# Nanobody substitutions at the Archease interface

The target, Archease (possibly a single domain of it): MPYEYIEHTADLGFRVYGETLKELFESAIEAVMESMVERKGSSEKKEMEYSDIADTYEDLLVDLLSEIIFQVEVENKVFVDWNVEINDKRIDAQLVYEEFDPRIHNLKLEIKSVTYHNLKIRKEGKYYIAEIVCDI

The starting binder, a nanobody: EVQLVESGGGLVQPGRSLTLSCAASGFTISNSRMGWYRQAPGKQRELVAAIRRQVTNYADSVKGRFTISRDNAKNSIYLQMNSLRPEDTALYYCAAVVKRNYRANIYWGQGTQVTVSS

Backbone model:
């Protein structure tokens, strides 16, 4: 057998935008959810709260996305709506989810972790911008 | 190596109290997001409480009954569980978000059993 293919971990990258940090964070949640799960229908809505504080907005973002990924992959939640409030490096979010149901949800992509590779929240004109990389 | 070791679980009667402890090693908890999750038989693991510095987050089912706290000197977090109910019966896990090798990962303890029964 002269060779064999080996499996590599591929990266998932996306650029998110917002006129506010709230919008930037909400765009990041949307990007992660649209990457991981396809919704074909609707079911009972449930809510959970998320709160955190960090020294940087980049740390807040990484921690939030890590929790979202965990809730999707391990707890079988499908987030469908969110309200993020950010004040002085504190985040308080209300997250709306459905329980995963293969009749109405399709898993698209597994995300293993969020990386810090070149992560920076910057402001260009009226927009905050971040480029987020995840291991898949 | 990151390790989280839970203790303090046991069998208690409804209405009683119990304190869980989680000792961390391999990292310093002072700036890490940490928490308690629980898993009842046949159910998904759910967040119970989380803490980072002075900011806390509780599941609705435990608000007013459970309190998360931390002690940086002992590198530990705690869960004070008051007014325990049979539906609090679960395996309780300590968790931490640890940033290492340019990645944020969640690390888990082995869990400590809490059984609330007459």
């Amino acid at each position: 057998m002269p060779y064999e293919y080996i499996e590599h971990t591929a990266d998932l990258g996306f650029r998110v935008y917002g006129e506010t940090l709230k919008e930037l964070f909400e765009s990041a949640i949307e990007a992660v959810m649209e990457s991981m799960v396809e919704r074909k229908g609707s079911s009972e809505k449930k809510e959970m709260e998320y709160s955190d504080i960090a020294d940087t907005y980049e740390d807040l973002l990484v921690d939030l996305l890590s929790e979202i990924i965990f809730q999707v992959e391990v707890e079988n939640k499908v987030f469908v709506d969110w309200n993020v409030e950010i004040n002085d490096k504190r985040i308080d979010a209300q997250l709306v989810y459905e329980e995963f149901d293969p009749r109405i949800h399709n898993l698209k992509l597994e995300i293993k972790s969020v990386t810090y590779h070149n992560l920076k929240i910057r402001k260009e004109g009226k927009y905050y911008i971040a480029e987020i990389v995840c291991d898949i | 190596e990151v390790q989280l070791v839970e203790s303090g679980g046991g069998l208690v009667q409804p209405g009683r109290s119990l304190t869980l402890s989680c000792a961390a090693s391999g990292f310093t908890i002072s700036n890490s997001r940490m928490g308690w999750y629980r898993q009842a038989p046949g159910k998904q693991r759910e967040l119970v409480a989380a803490i980072r510095r002075q900011v806390t987050n509780y599941a609705d089912s435990v608000k007013g009954r459970f309190t998360i706290s931390r002690d940086n000197a002992k590198n530990s977090i705690y869960l004070q569980m008051n007014s325990l109910r049979p539906e609090d019966t679960a395996l309780y896990y300590c968790a931490a978000v640890v940033k290492r090798n340019y990645r944020a990962n969640i690390y888990w303890g082995q869990g400590t059993q809490v059984t609330v029964s007459s």

The site on Archease included a strand and loop from Glu49 to Asp55, a helix carrying Asp59, Asp63, Glu67 and Phe70, and a patch formed by Val114, Thr115, Tyr116 and Asp135. The nanobody met this acidic surface with arginines and lysines. Its CDR1 and CDR2 loops lay against the strand, CDR3 reached the helix and the Tyr116 patch, and framework residues covered Phe70. Numbering runs sequentially along each chain and follows no antibody scheme.

All structures and effects on binding were a prediction model's estimates, presumably reasonable but never measured. Each candidate was compared with the parent sequence, meaning the best design up to that point.

1. N31Q lengthened the binder's Asn31, a CDR1 residue that only grazed target Asp55. Predicted affinity decreased sharply. The candidate could not be placed on the target with confidence, and so faint an original contact did not explain so large an effect.

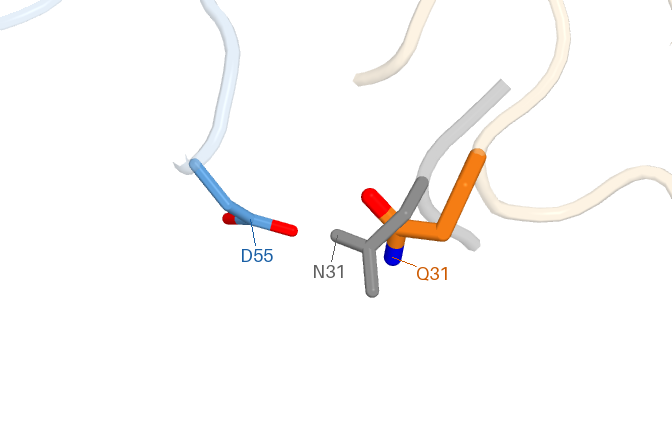
N31Q beside target Asp55, with the old side chain in gray, the new one in orange and the target in blue. Only one of the repeated predictions is pictured each time, with dashes for its possible hydrogen bonds; the text goes by what most predictions agree on, which may be fewer bonds.

2. R53W replaced Arg53 in CDR2, which rested on target Ile53 and Ala54, hydrogen-bonded to the Ala54 backbone and formed a salt bridge with Asp55. The substitution was predicted to impair binding severely. No reliable pose emerged, probably because tryptophan offered no positive charge to pair with the aspartate.

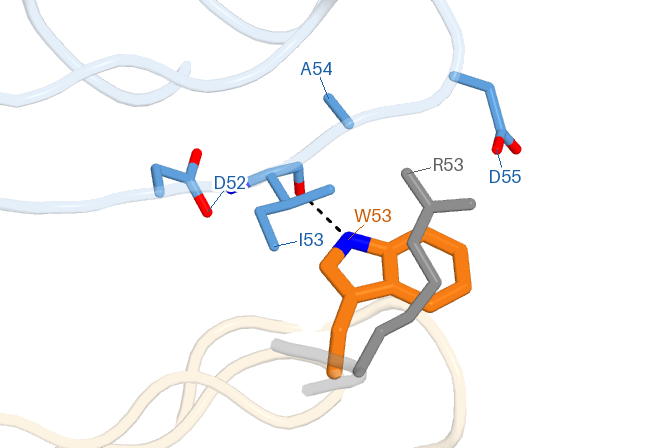
R53W with target Asp52, Ile53, Ala54 and Asp55.

3. R103L put leucine in place of CDR3's Arg103, the salt-bridge partner of target Asp135. This candidate was predicted to bind worse. Leucine settled against target Thr115, but that packing apparently did not make up for the lost charge pair.

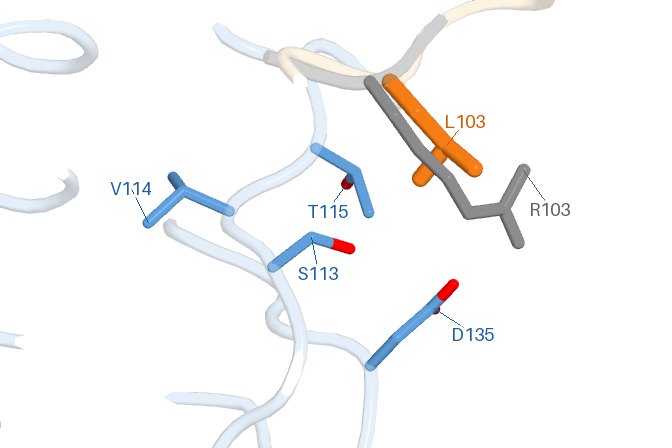
R103L with target Ser113, Val114, Thr115 and Asp135.

4. S30D introduced a negative charge at Ser30 in CDR1, which had no lasting contact with the target. Predicted affinity increased, and this candidate became the parent sequence. Asp30 made no steady contact either, while the binder's Lys99 lost its salt bridge to target Asp63. The contacts did not account for the gain, although an indirect effect on loop shape was possible.

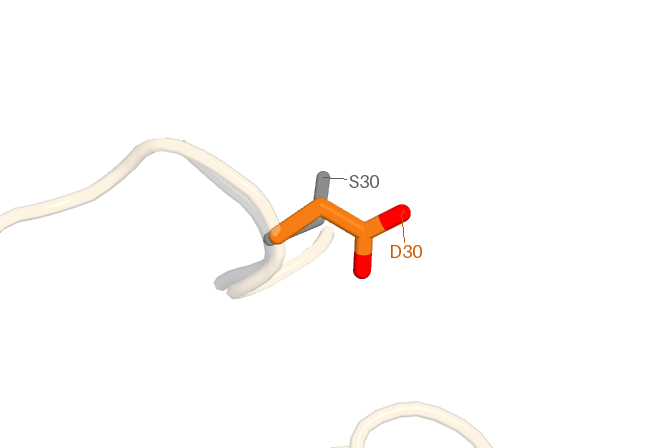
S30D, with no target residue near enough to be drawn.

5. R52F exchanged Arg52 in CDR2 for phenylalanine. The arginine formed salt bridges with target Asp52 and Asp63, hydrogen-bonded to the Ile53 backbone and lay against Ile53 and Ala54. The substitution was expected to hurt binding badly, and it left the binder's placement uncertain. Arginine had linked the target's strand and helix through charge and hydrogen bonding, which a nonpolar ring presumably could not do.

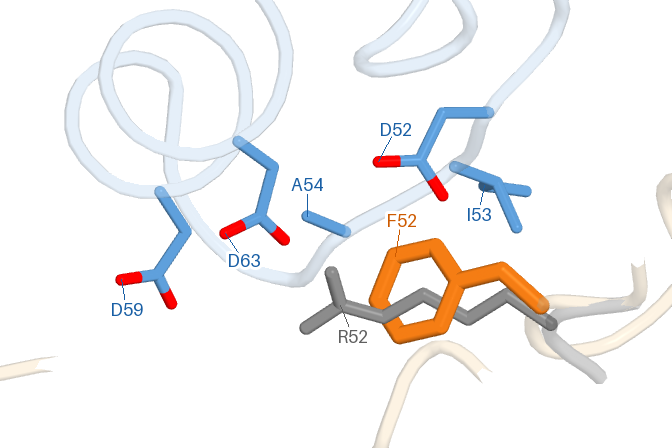
R52F laid onto the parent's pose, with target Asp52, Ile53, Ala54, Asp59 and Asp63.

6. K99R swapped one basic residue for another in CDR3, where Lys99 paired with target Asp59 and leaned on Tyr116. Predicted affinity fell steeply. Yet arginine formed salt bridges with target Asp59 and Asp63, hydrogen-bonded to Tyr116 and the Asp59 backbone, and packed against Asp59 and Tyr116. These contacts did not explain the loss, a reminder that a busier interface need not be a better one.

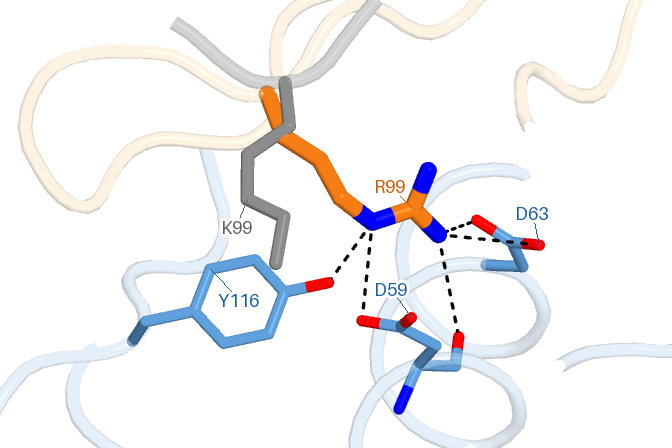
K99R with target Asp59, Asp63 and Tyr116.

7. K99Y placed an aromatic ring where the same lysine met target Asp59 and Tyr116. The candidate was predicted to bind far worse, with no dependable pose. Losing the charge may have mattered, but arginine had kept it and also fared poorly, so lysine's slender, flexible shape was probably important.

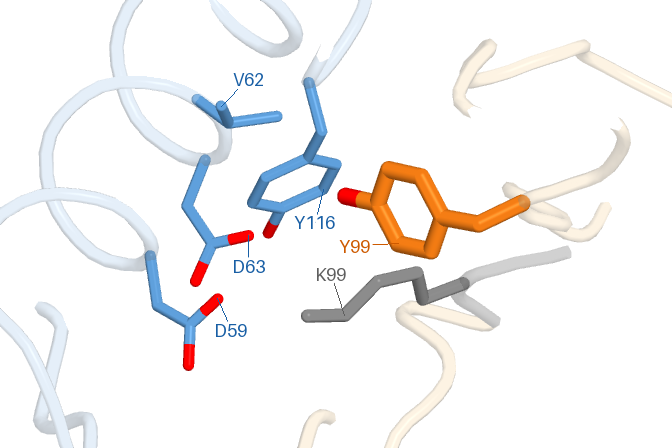
K99Y with target Asp59, Val62, Asp63 and Tyr116.

8. R33L altered Arg33 in CDR1, which in the parent sequence lay on target Tyr50, hydrogen-bonded to the Ser51 backbone and paired with Asp52. This was predicted to impair binding greatly. No convincing complex was modelled, likely because leucine could supply neither the hydrogen bond nor the charge that suited this strand.

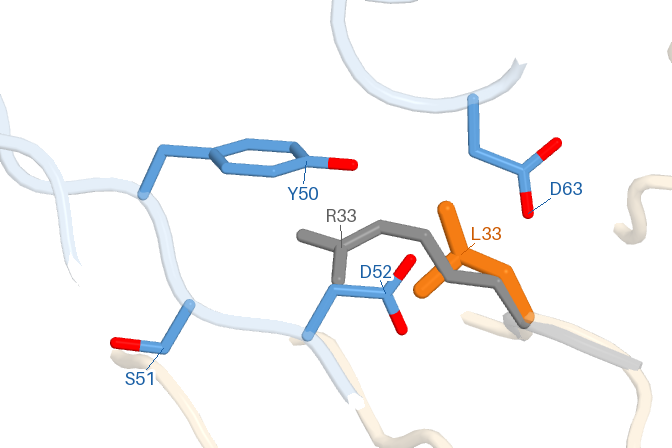
R33L superimposed on the parent's pose, with target Tyr50, Ser51, Asp52 and Asp63.

9. R53T put a short polar side chain at the binder's Arg53, which still touched target Ile53 and Ala54 and bridged to Asp55. A large decrease in predicted affinity followed, and the pose was unresolved. Threonine, like tryptophan, was neutral, which again suggested a need for the salt bridge.

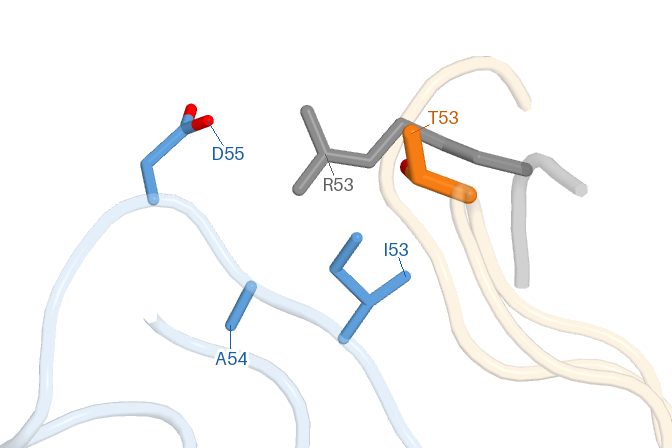
R53T laid onto the parent's pose, with target Ile53, Ala54 and Asp55.

10. Y102S removed the ring of Tyr102 in CDR3, whose backbone hydrogen-bonded to that of target Tyr116. Predicted affinity was essentially unchanged, and the parent sequence kept its tyrosine. Serine made the same bond, so the side chain seemed to matter little to this main-chain contact.

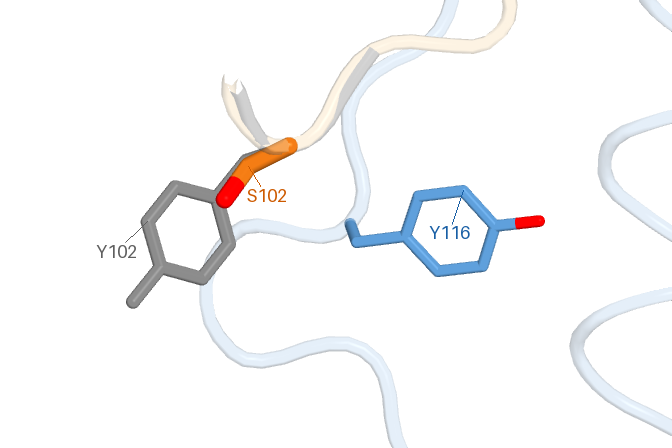
Y102S with target Tyr116.

11. A104M enlarged Ala104 in CDR3, which lightly brushed target Val62, Asp63, Ser66, Val114 and Tyr116. The substitution was expected to hurt binding severely, and no trustworthy pose remained. Those light contacts probably marked a tight space between helix and strand, with room for a methyl group but not for methionine.

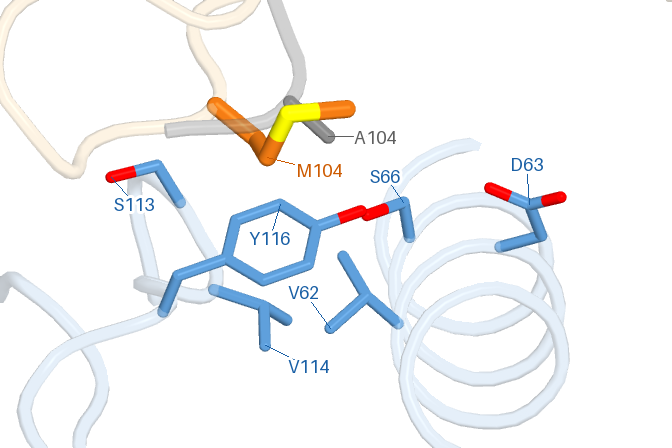
A104M among target Val62, Asp63, Ser66, Ser113, Val114 and Tyr116.

12. V55T changed a methyl to a hydroxyl at Val55 in CDR2, which nestled against target Ser51, Asp52, Ile53 and Arg90. This candidate was predicted to bind much worse and could not be positioned reliably. Since the two side chains were nearly the same size, the likely cost was putting a polar group where nonpolar packing was preferred.

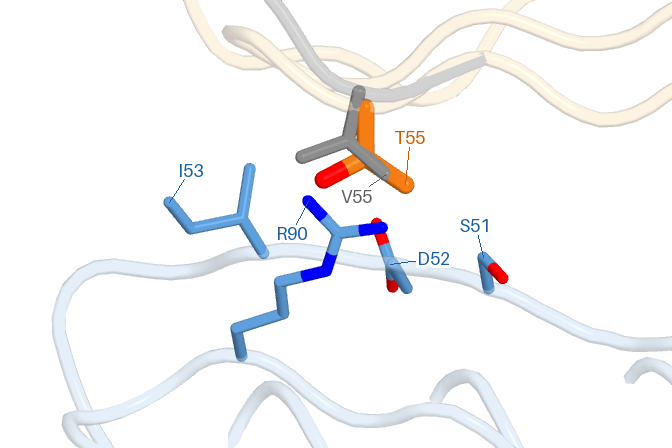
V55T superimposed on the parent's pose, with target Ser51, Asp52, Ile53 and Arg90.

13. R53G removed the side chain with which the binder's Arg53 reached target Ile53, Ala54 and Asp55. Predicted affinity dropped markedly, leaving no clear pose. Glycine may have loosened the loop, but the simplest reading of the large, small and absent side chains tried here was that each lacked arginine's long, charged reach to Asp55.

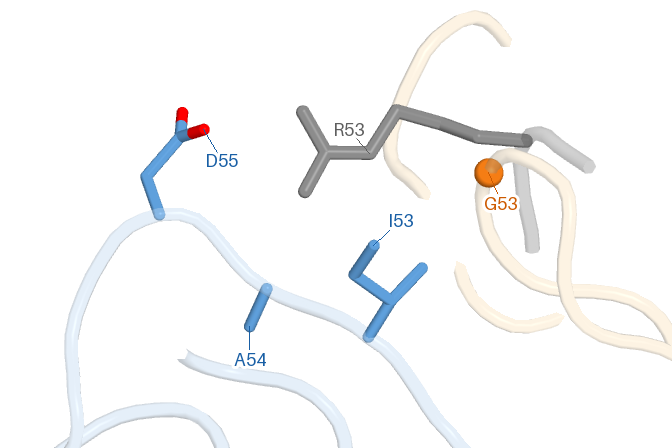
R53G laid onto the parent's pose, with target Ile53, Ala54 and Asp55.

14. Q54D placed a short acidic residue at Gln54 in CDR2, which only skimmed target Ile53. It was predicted to improve binding, and it joined S30D in the parent sequence. Asp54 had no persistent target contact, so the interface gave no direct explanation. It may have steadied the loop between the binder's Arg53 and Val55.

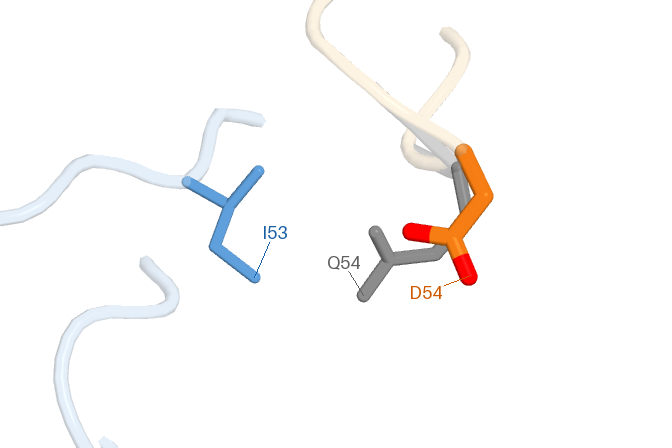
Q54D with target Ile53.

15. I106W enlarged Ile106 in CDR3, which had touched target Phe70 in the starting design but held no steady contact in the parent sequence. Predicted affinity increased, and the substitution was kept. Trp106 lay against target Ser66, Glu67 and Phe70, its broad ring plausibly covering helix surface that isoleucine reached poorly. Framework Gln44 also gained contact with target Val74, and framework Glu46 with target Glu75 despite their like charges, while the binder's Arg53 no longer rested on target Ala54.

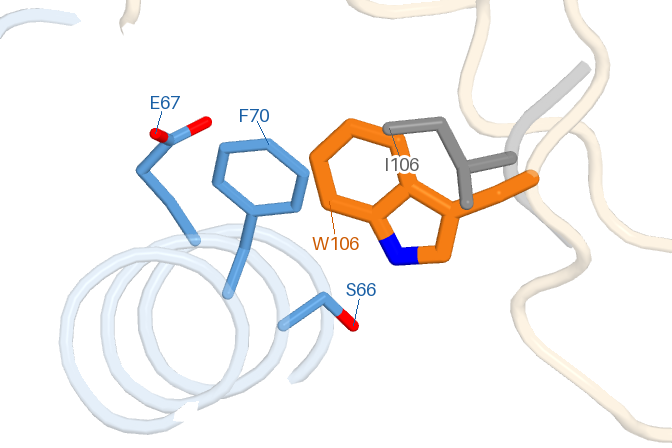
I106W with target Ser66, Glu67 and Phe70.

The best design overall was S30D+Q54D+I106W. It was predicted to bind far better than the starting nanobody, and its interface was modelled with confidence.

Its sequence: EVQLVESGGGLVQPGRSLTLSCAASGFTIDNSRMGWYRQAPGKQRELVAAIRRDVTNYADSVKGRFTISRDNAKNSIYLQMNSLRPEDTALYYCAAVVKRNYRANWYWGQGTQVTVSS

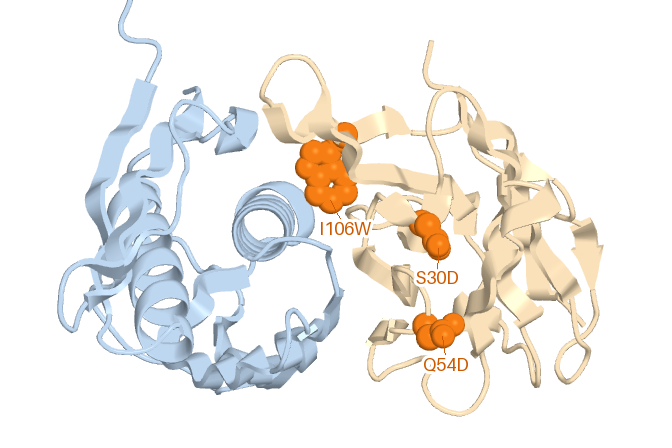
The final complex, with Archease in pale blue, the nanobody in pale orange and the side chains of S30D+Q54D+I106W as orange spheres.

So what did this target want from a binder? The predictions favored arginines at binder positions 33, 52 and 53, facing target Asp52, Asp63 and Asp55, and less strongly at 103, facing Asp135. They favored close fits at the binder's nonpolar Val55, slender Lys99 and small Ala104. Against the helix they preferred a large aromatic residue at 106, which joined framework Tyr37 and Trp108 around target Phe70, although those framework residues were never varied. Binder position 102 worked through its backbone and tolerated serine, while aspartate was favored at 30 and 54, where it made no steady target contact.

The predictions argued against neutralizing the interface arginines, crowding position 104 or making position 55 polar. They also warned against assuming that a conservative substitution was safe, since N31Q, V55T and K99R each brought a large loss in predicted affinity.